User: How does a binder grip a helical surface that mixes greasy side chains with charged ones? My target is the flagellar protein FliT from Caloramator, possibly just one domain.

Target: MDAFDILAQYKNISLEILKALSDDEFDNLDTLLDKRQALIDILNNKNKNQIKKIIEDLNLLELETKIQNLLNEKLQSLRNQLKNFNEKKSAAKAYTNKENLDSIFLNKKF

Starting minibinder: MDLKNMSPKEKQQLINEKLREFRQKSKQQMELVKDKIKIIEEVEEEEDDDDDDDDDDDVKEKLYQFLRPYYKALKVQIKIYDIVDDNQ

Predicted structure:
């Protein structure tokens, strides 16, 4: 495969990743990223000036920026969900120091 | 001193400078992601020791399942930026 064919496949997979992130469909995301990694590993023996020109011609850095922005948004959303759970745990610890009366409601989830 | 007066050499220098800034920003985000992965792994270890109130297992599992592809995406991005930048 020449450098253009490799980077053209990289672009197509990057568009699939962008669509998967936009649709919140993460099941294939790890596989798509493994395919991108394999394509980059093949580039090791290619001319770097040629690769740089193709990256610019295909506008791949713009795609990387869009993917990273979506990844950061999804990461931040998950971090916020986990932070809300941790705040509930800290509040439960403060109540435990008073009496065990309210712990019945917290433990009654099971 | 207008933007229209840029020679091809000056345009290439500007492009290279912006690529370096973008690569530096991506490396900083990669370090932040590594710190987040450590936090998630510490939460998983706490879950192994702590079986009290496990309602957040779904959130932790989703976060861990997302951080692996997140880390893989950043590693590829840094490699492609390194290929573009001949000076590093």
């Amino acid at each position: 495969m020449d450098a253009f064919d490799i980077l053209a496949q990289y672009k197509n997979i990057s568009l699939e990743i962008l669509k998967a992130l936009s649709d919140d469909e993460f099941d294939n995301l790890d596989t798509l990223l493994d395919k991108r990694q394999a394509l980059i590993d093949i580039l090791n023996n290619k001319n770097k000036n040629q690769i740089k020109k193709i990256i610019e011609d295909l506008n791949l850095l713009e795609l990387e920026t869009k993917i990273q922005n979506l990844l950061n948004e999804k990461l931040q959303s998950l971090r916020n969900q986990l932070k809300n759970f941790n705040e509930k745990k800290s509040a439960a610890k403060a109540y435990t120091n008073k009496e065990n009366l309210d712990s019945i409601f917290l433990n009654k989830k099971f | 001193m207008d933007l229209k007066n840029m020679s091809p050499k000056e345009k290439q220098q500007l492009i290279n400078e912006k690529l370096r800034e973008f690569r530096q920003k991506s490396k900083q985000q990669m370090e932040l992601v590594k710190d987040k992965i450590k936090i998630i792994e510490e939460v998983e270890e706490e879950e192994d020791d702590d079986d009290d109130d496990d309602d957040d297992d779904d959130v932790k599992e989703k976060l861990y399942q997302f951080l692996r592809p997140y880390y893989k995406a950043l590693k590829v991005q840094i490699k492609i930026y390194d290929i573009v930048d001949d000076n590093q």

Advisor: It must cover hydrophobic patches without stranding polar groups away from water. Here the binder's second helix supplies most contacts, running from target F85 to I51. All structures and binding effects are predictions and may be mistaken. Each candidate carries substitutions in the binder and is compared with the template, the best design so far.

User: Could you check whether D56V+L63I gives the target a stronger partner?

Advisor: No, a predicted equivalent, so the template stays. V56 keeps aspartate's contact with target F85. I63 adds target L82 to L78, but contacts loosen at the helix's far end.

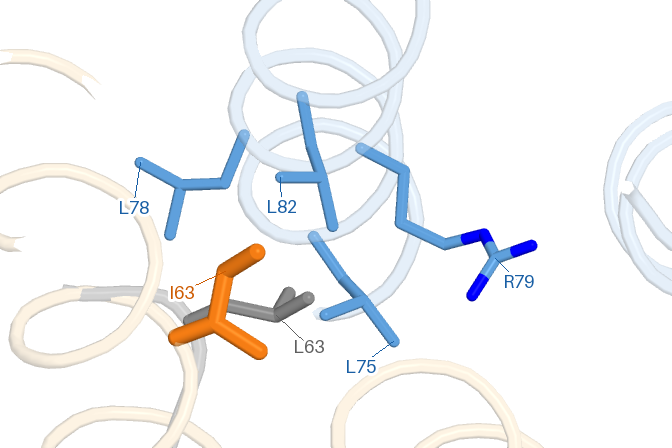
L63I beside target L78 and L82, with the old side chain gray, the new orange and target residues blue. These views use one predicted model apiece and draw its polar contacts as dashes; only those that persist from model to model count as bonds in the text.

User: How does L63I+Y70Q+I83M+Q88N affect the bound state?

Advisor: It is predicted to be stabilised, making this the template. Q70 keeps tyrosine's hydrogen bond to target N72, longer M83 adds target L43 and I55, and N88's backbone bonds to target K48. I63 again reaches target L82. No substitution can be credited alone.

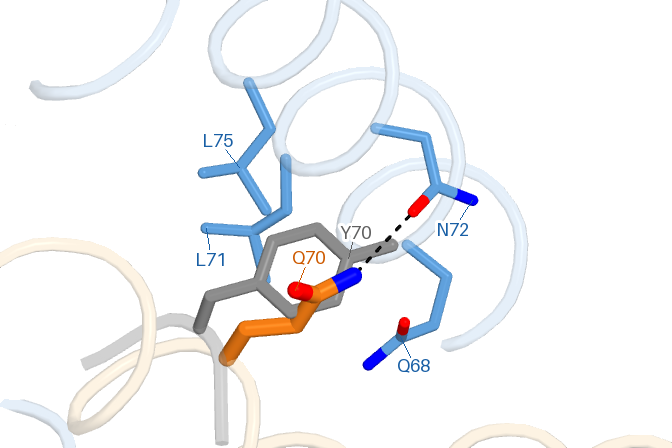
Y70Q near target L71, N72 and L75.

User: Would I regret ordering F66L+Y81L?

Advisor: No, predicted binding improves greatly, and both carry forward. L66 still touches target F26, K74 and L75, while L81 retains target L61. Binder Q65 and Q70 gain hydrogen bonds to target D27 and Q68. Perhaps shedding the rings lets the helix settle better.

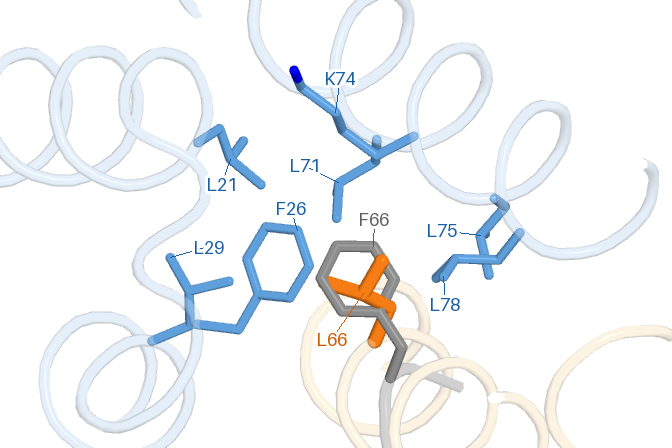
F66L among target F26, K74 and L75.

User: Does V59T+V76A make a stronger partner?

Advisor: No, a comparable one in the model, so neither is kept. T59 holds target L78 and L82 but loses Q81. A76 only grazes target Y10 and Q37; new contacts from neighbouring binder residues may compensate.

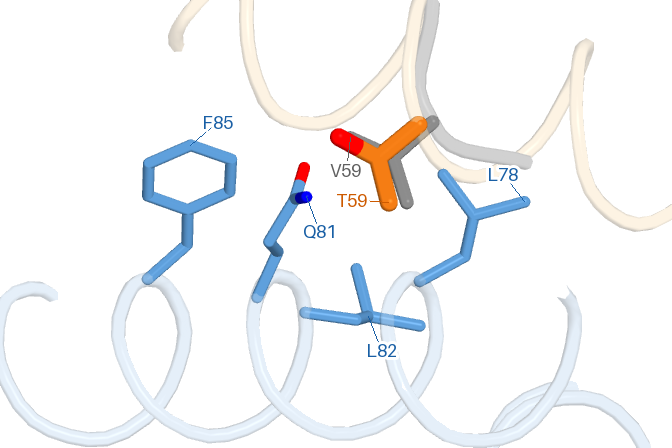
V59T beside target L78, Q81 and L82.

User: What is the impact of Q65L+Q77H on the complex?

Advisor: It is predicted to be destabilised. L65 still meets target F26 but cannot hydrogen-bond to D27, and binder Q70 loses its bond to target Q68. H77 stays against target E64. Either substitution could be responsible.

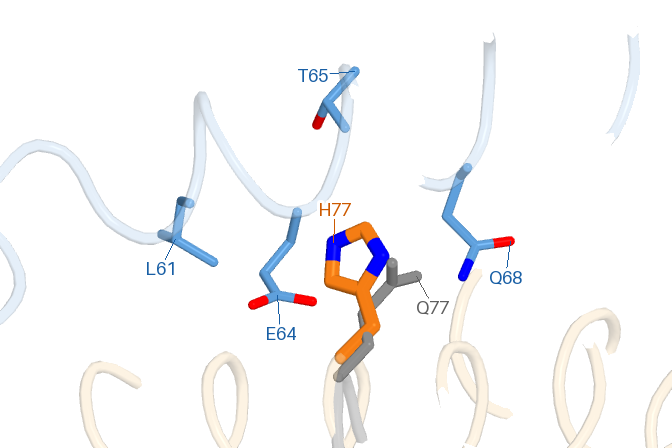
Q77H near target E64 and Q68.

User: Is V43Q+D56V+Q65I+R68K an order I'd regret?

Advisor: Not really; predicted binding is about unchanged, and the template stands. Q43 has no lasting contact, while V56, I65 and K68 give up polar links to target K89, D27 and D30, respectively. Those links seem dispensable, including the one to D27.

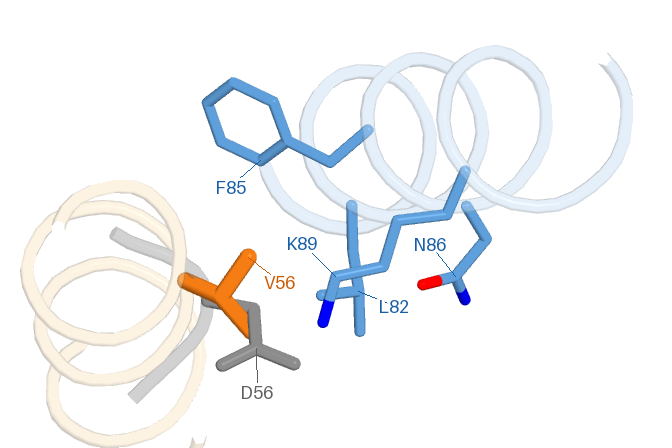
D56V beside target F85 and K89.

User: Is I40V+K60L a stronger partner than the template?

Advisor: Yes, by prediction, and it becomes the template. Both positions release target F105, and L60 loses lysine's salt bridge to target D102 while keeping L82. Binder I15, N16 and K18 now engage target K52 and E56, so the gain may come from reseating the first helix.

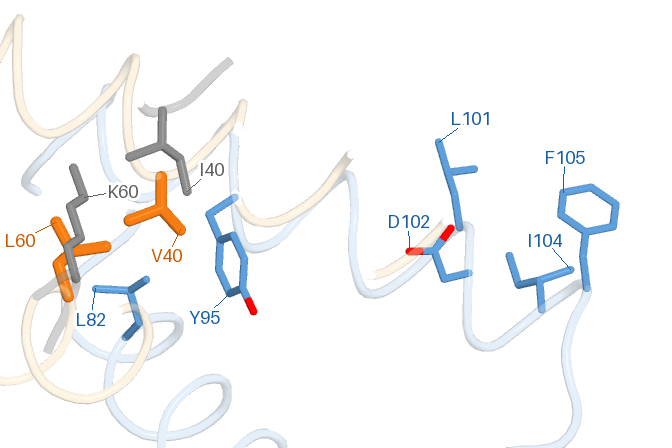
K60L and I40V with target L82, D102 and F105.

User: How would you characterise the bound state with P69A+Q77H?

Advisor: Destabilised, in the model. A69 keeps target L29 but loses proline's contact with L33, and H77 remains beside target E64. The first helix also loses its new contacts.

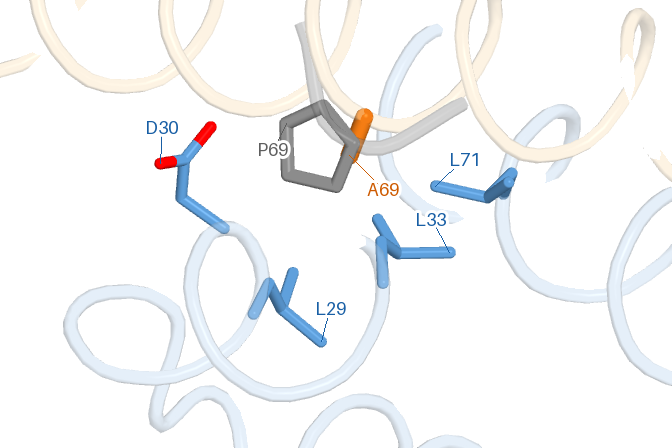
P69A near target L29 and L33.

User: Would I be sorry to order I63W+L66I+P69N+Q77N?

Advisor: Not really; expected binding is similar, so the template stays. W63 keeps target L75 and L78 and hydrogen-bonds to the L75 backbone, while I66 loses target L71. N69 and N77 preserve their predecessors' contacts, so proline appears replaceable.

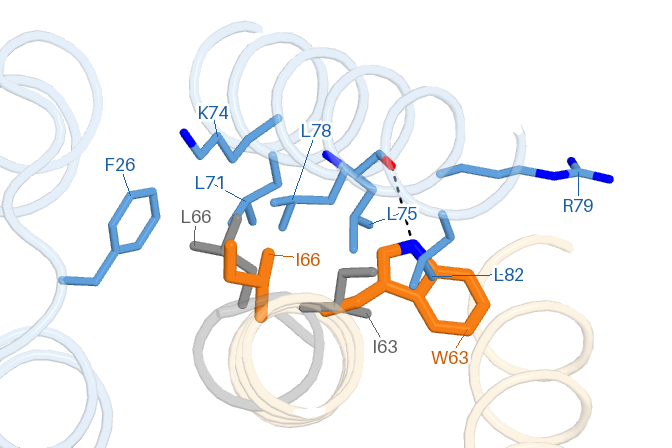
L66I and I63W among target F26, L71, L75 and L78.

User: Does the target get a stronger partner from V43N+D53L+D57N+V59T?

Advisor: No, a weaker one is predicted. T59 retains only target L78, losing Q81 and L82, and the other new residues make no lasting contact. The first helix loses its links to target K52 and E56, while binder K36 approaches the like-charged target R79.

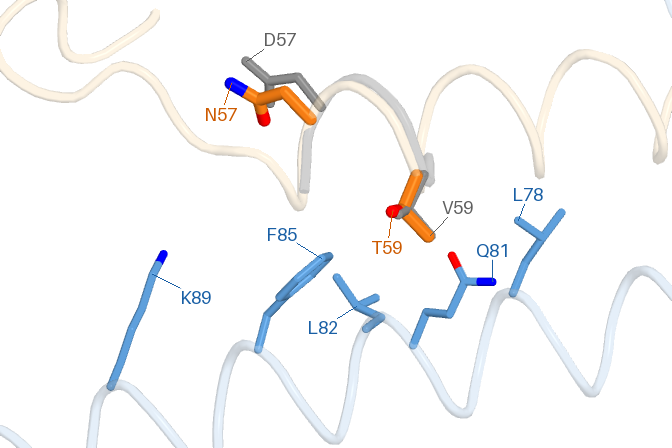
V59T and D57N near target L78, Q81 and L82.

User: What does K79Q+I80L do to the bound state?

Advisor: It is essentially unaltered in the prediction, so neither is kept. Q79 replaces a salt bridge to target D41 with hydrogen bonds to Q37 and D41. L80 trades target Y10 and I40 for L7, keeping I55. Both look like even exchanges.

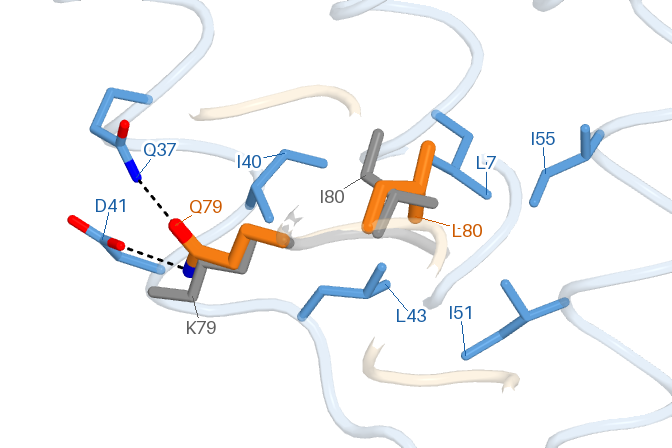
I80L and K79Q with target L7, Q37, D41 and I55.

User: Any regrets in ordering V59T+I80L?

Advisor: Not really; modelled binding holds level, and the template remains. T59 again loses only target Q81, and L80 swaps target Y10 for L7. Both apparently preserve enough hydrophobic contact.

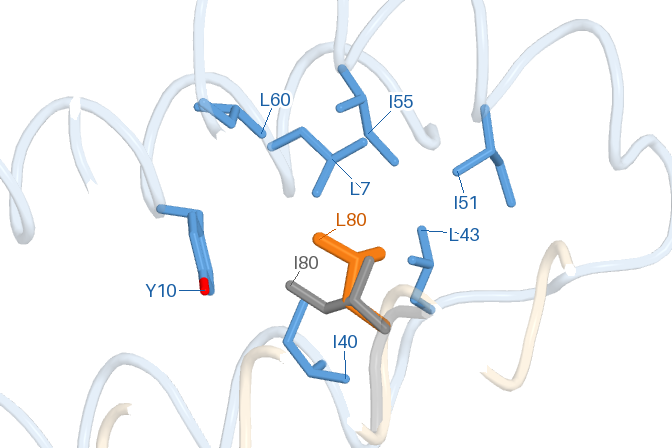
I80L among target L7, Y10, I40 and I55.

User: Would D55I+A73V+V84D+D86W be a stronger partner?

Advisor: No, a far weaker one by prediction, with no reliable placement on the target, so explanations are guesses. D84 would put charge against target I51, W86 cannot keep the salt bridge to target K52, and V73 might crowd target L33. I55 replaces the aspartate beside target F85.

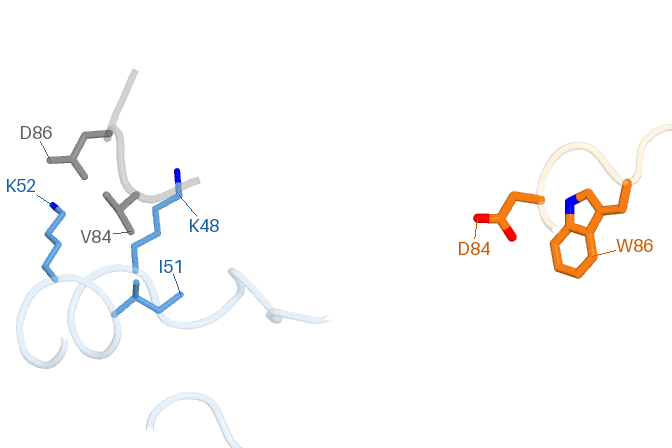
V84D and D86W, laid onto the template's pose, beside target K48, I51 and K52.

User: How does the complex respond to Q77H+I80L?

Advisor: It is strongly destabilised in the model. H77 still touches target E64, L80 turns from target I40 toward L61 and E64, and the first helix loses its links to target K52 and E56. I80L is tolerated in other candidates, whereas each with H77 fares worse. That implicates histidine, though its own contact doesn't explain why.

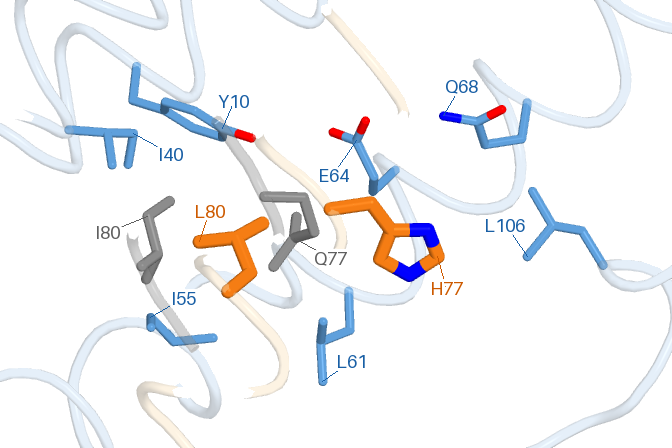
I80L and Q77H near target I40, L61 and E64.

User: Would I regret F22V+V76L?

Advisor: Probably; predicted binding worsens. V22 loses the ring's contacts with target L61 and E64, L76 loses target Y10, and the binder shifts. Valine may be too short to brace the first helix.

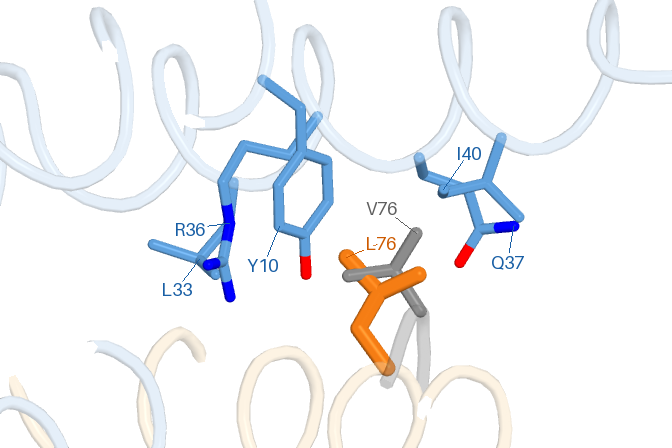
V76L among target Y10, R36, Q37 and I40.

User: Could L19V+K36R+D55N+Q70M give a stronger partner?

Advisor: No, a much weaker one is expected, and the binder moves. V19 loses target K52 and L61, while M70 gives up hydrogen bonds to target Q68 and N72. Either loss might matter. N55 keeps target F85, and R36 makes only glancing contacts.

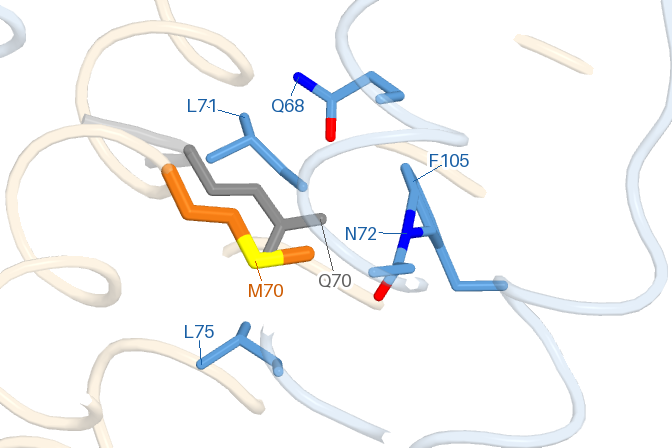
Q70M beside target Q68, L71 and N72.

User: What is the effect of S26V+V76I+Q77E+N88D on the bound state?

Advisor: It is predicted to be about unaltered, so the template stands. I76 keeps target Y10 and Q37. E77 hydrogen-bonds to target Y10, possibly offsetting repulsion from target E64. V26 and D88 make no lasting contact.

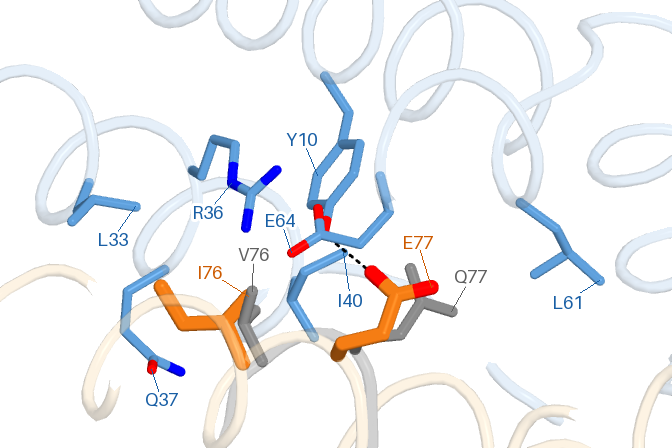
V76I and Q77E near target Y10, Q37 and E64.

User: Is Q12E+Q29Y something I'd regret ordering?

Advisor: Probably; computed binding gets worse. E12 loses faint contacts with target N49 and K52. Y29 leaves target F110 for F105 and hydrogen-bonds to N72. Binder D51 and D56 lose salt bridges to target K89, though similar losses are tolerated elsewhere, leaving the cause unclear.

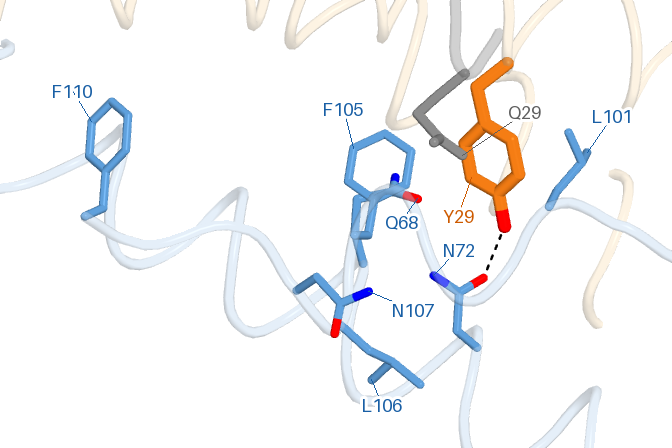
Q29Y near target N72, F105 and F110.

User: Which design comes out best, and what does this target want?

Advisor: The best carries I40V+K60L+L63I+F66L+Y70Q+Y81L+I83M+Q88N. It is predicted to bind far better than the start, with a confidently modelled interface.

Final design: MDLKNMSPKEKQQLINEKLREFRQKSKQQMELVKDKIKIVEEVEEEEDDDDDDDDDDDVLEKIYQLLRPQYKALKVQIKILDMVDDNN

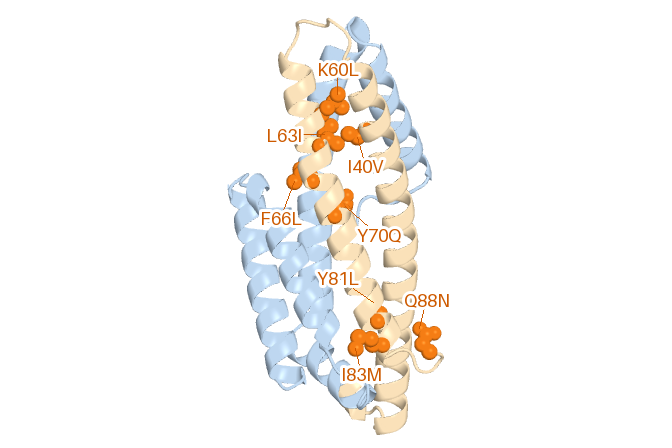
The final complex, with the target pale blue, the binder pale orange and changed side chains as orange spheres.

The predictions favor aliphatic side chains at binder positions 59, 60, 63 and 66, covering target F26, L75, L78 and L82, although T59 and W63 can be accommodated. Further along, binder V76, I80, M83 and V84 cover target Y10, I40, L43, I51 and I55. Between these patches, glutamine at 70 suits target Q68 and N72. On the first helix, the predictions favor keeping L19 and F22 against target L61, with N16 and K18 reaching target K52 and E56. Several peripheral salt bridges seem negotiable.

They disfavor histidine at 77 and, more tentatively, shrinking 19 or 22, methionine at 70 and charge at 84. Since substitutions come in groups, these preferences remain inferences.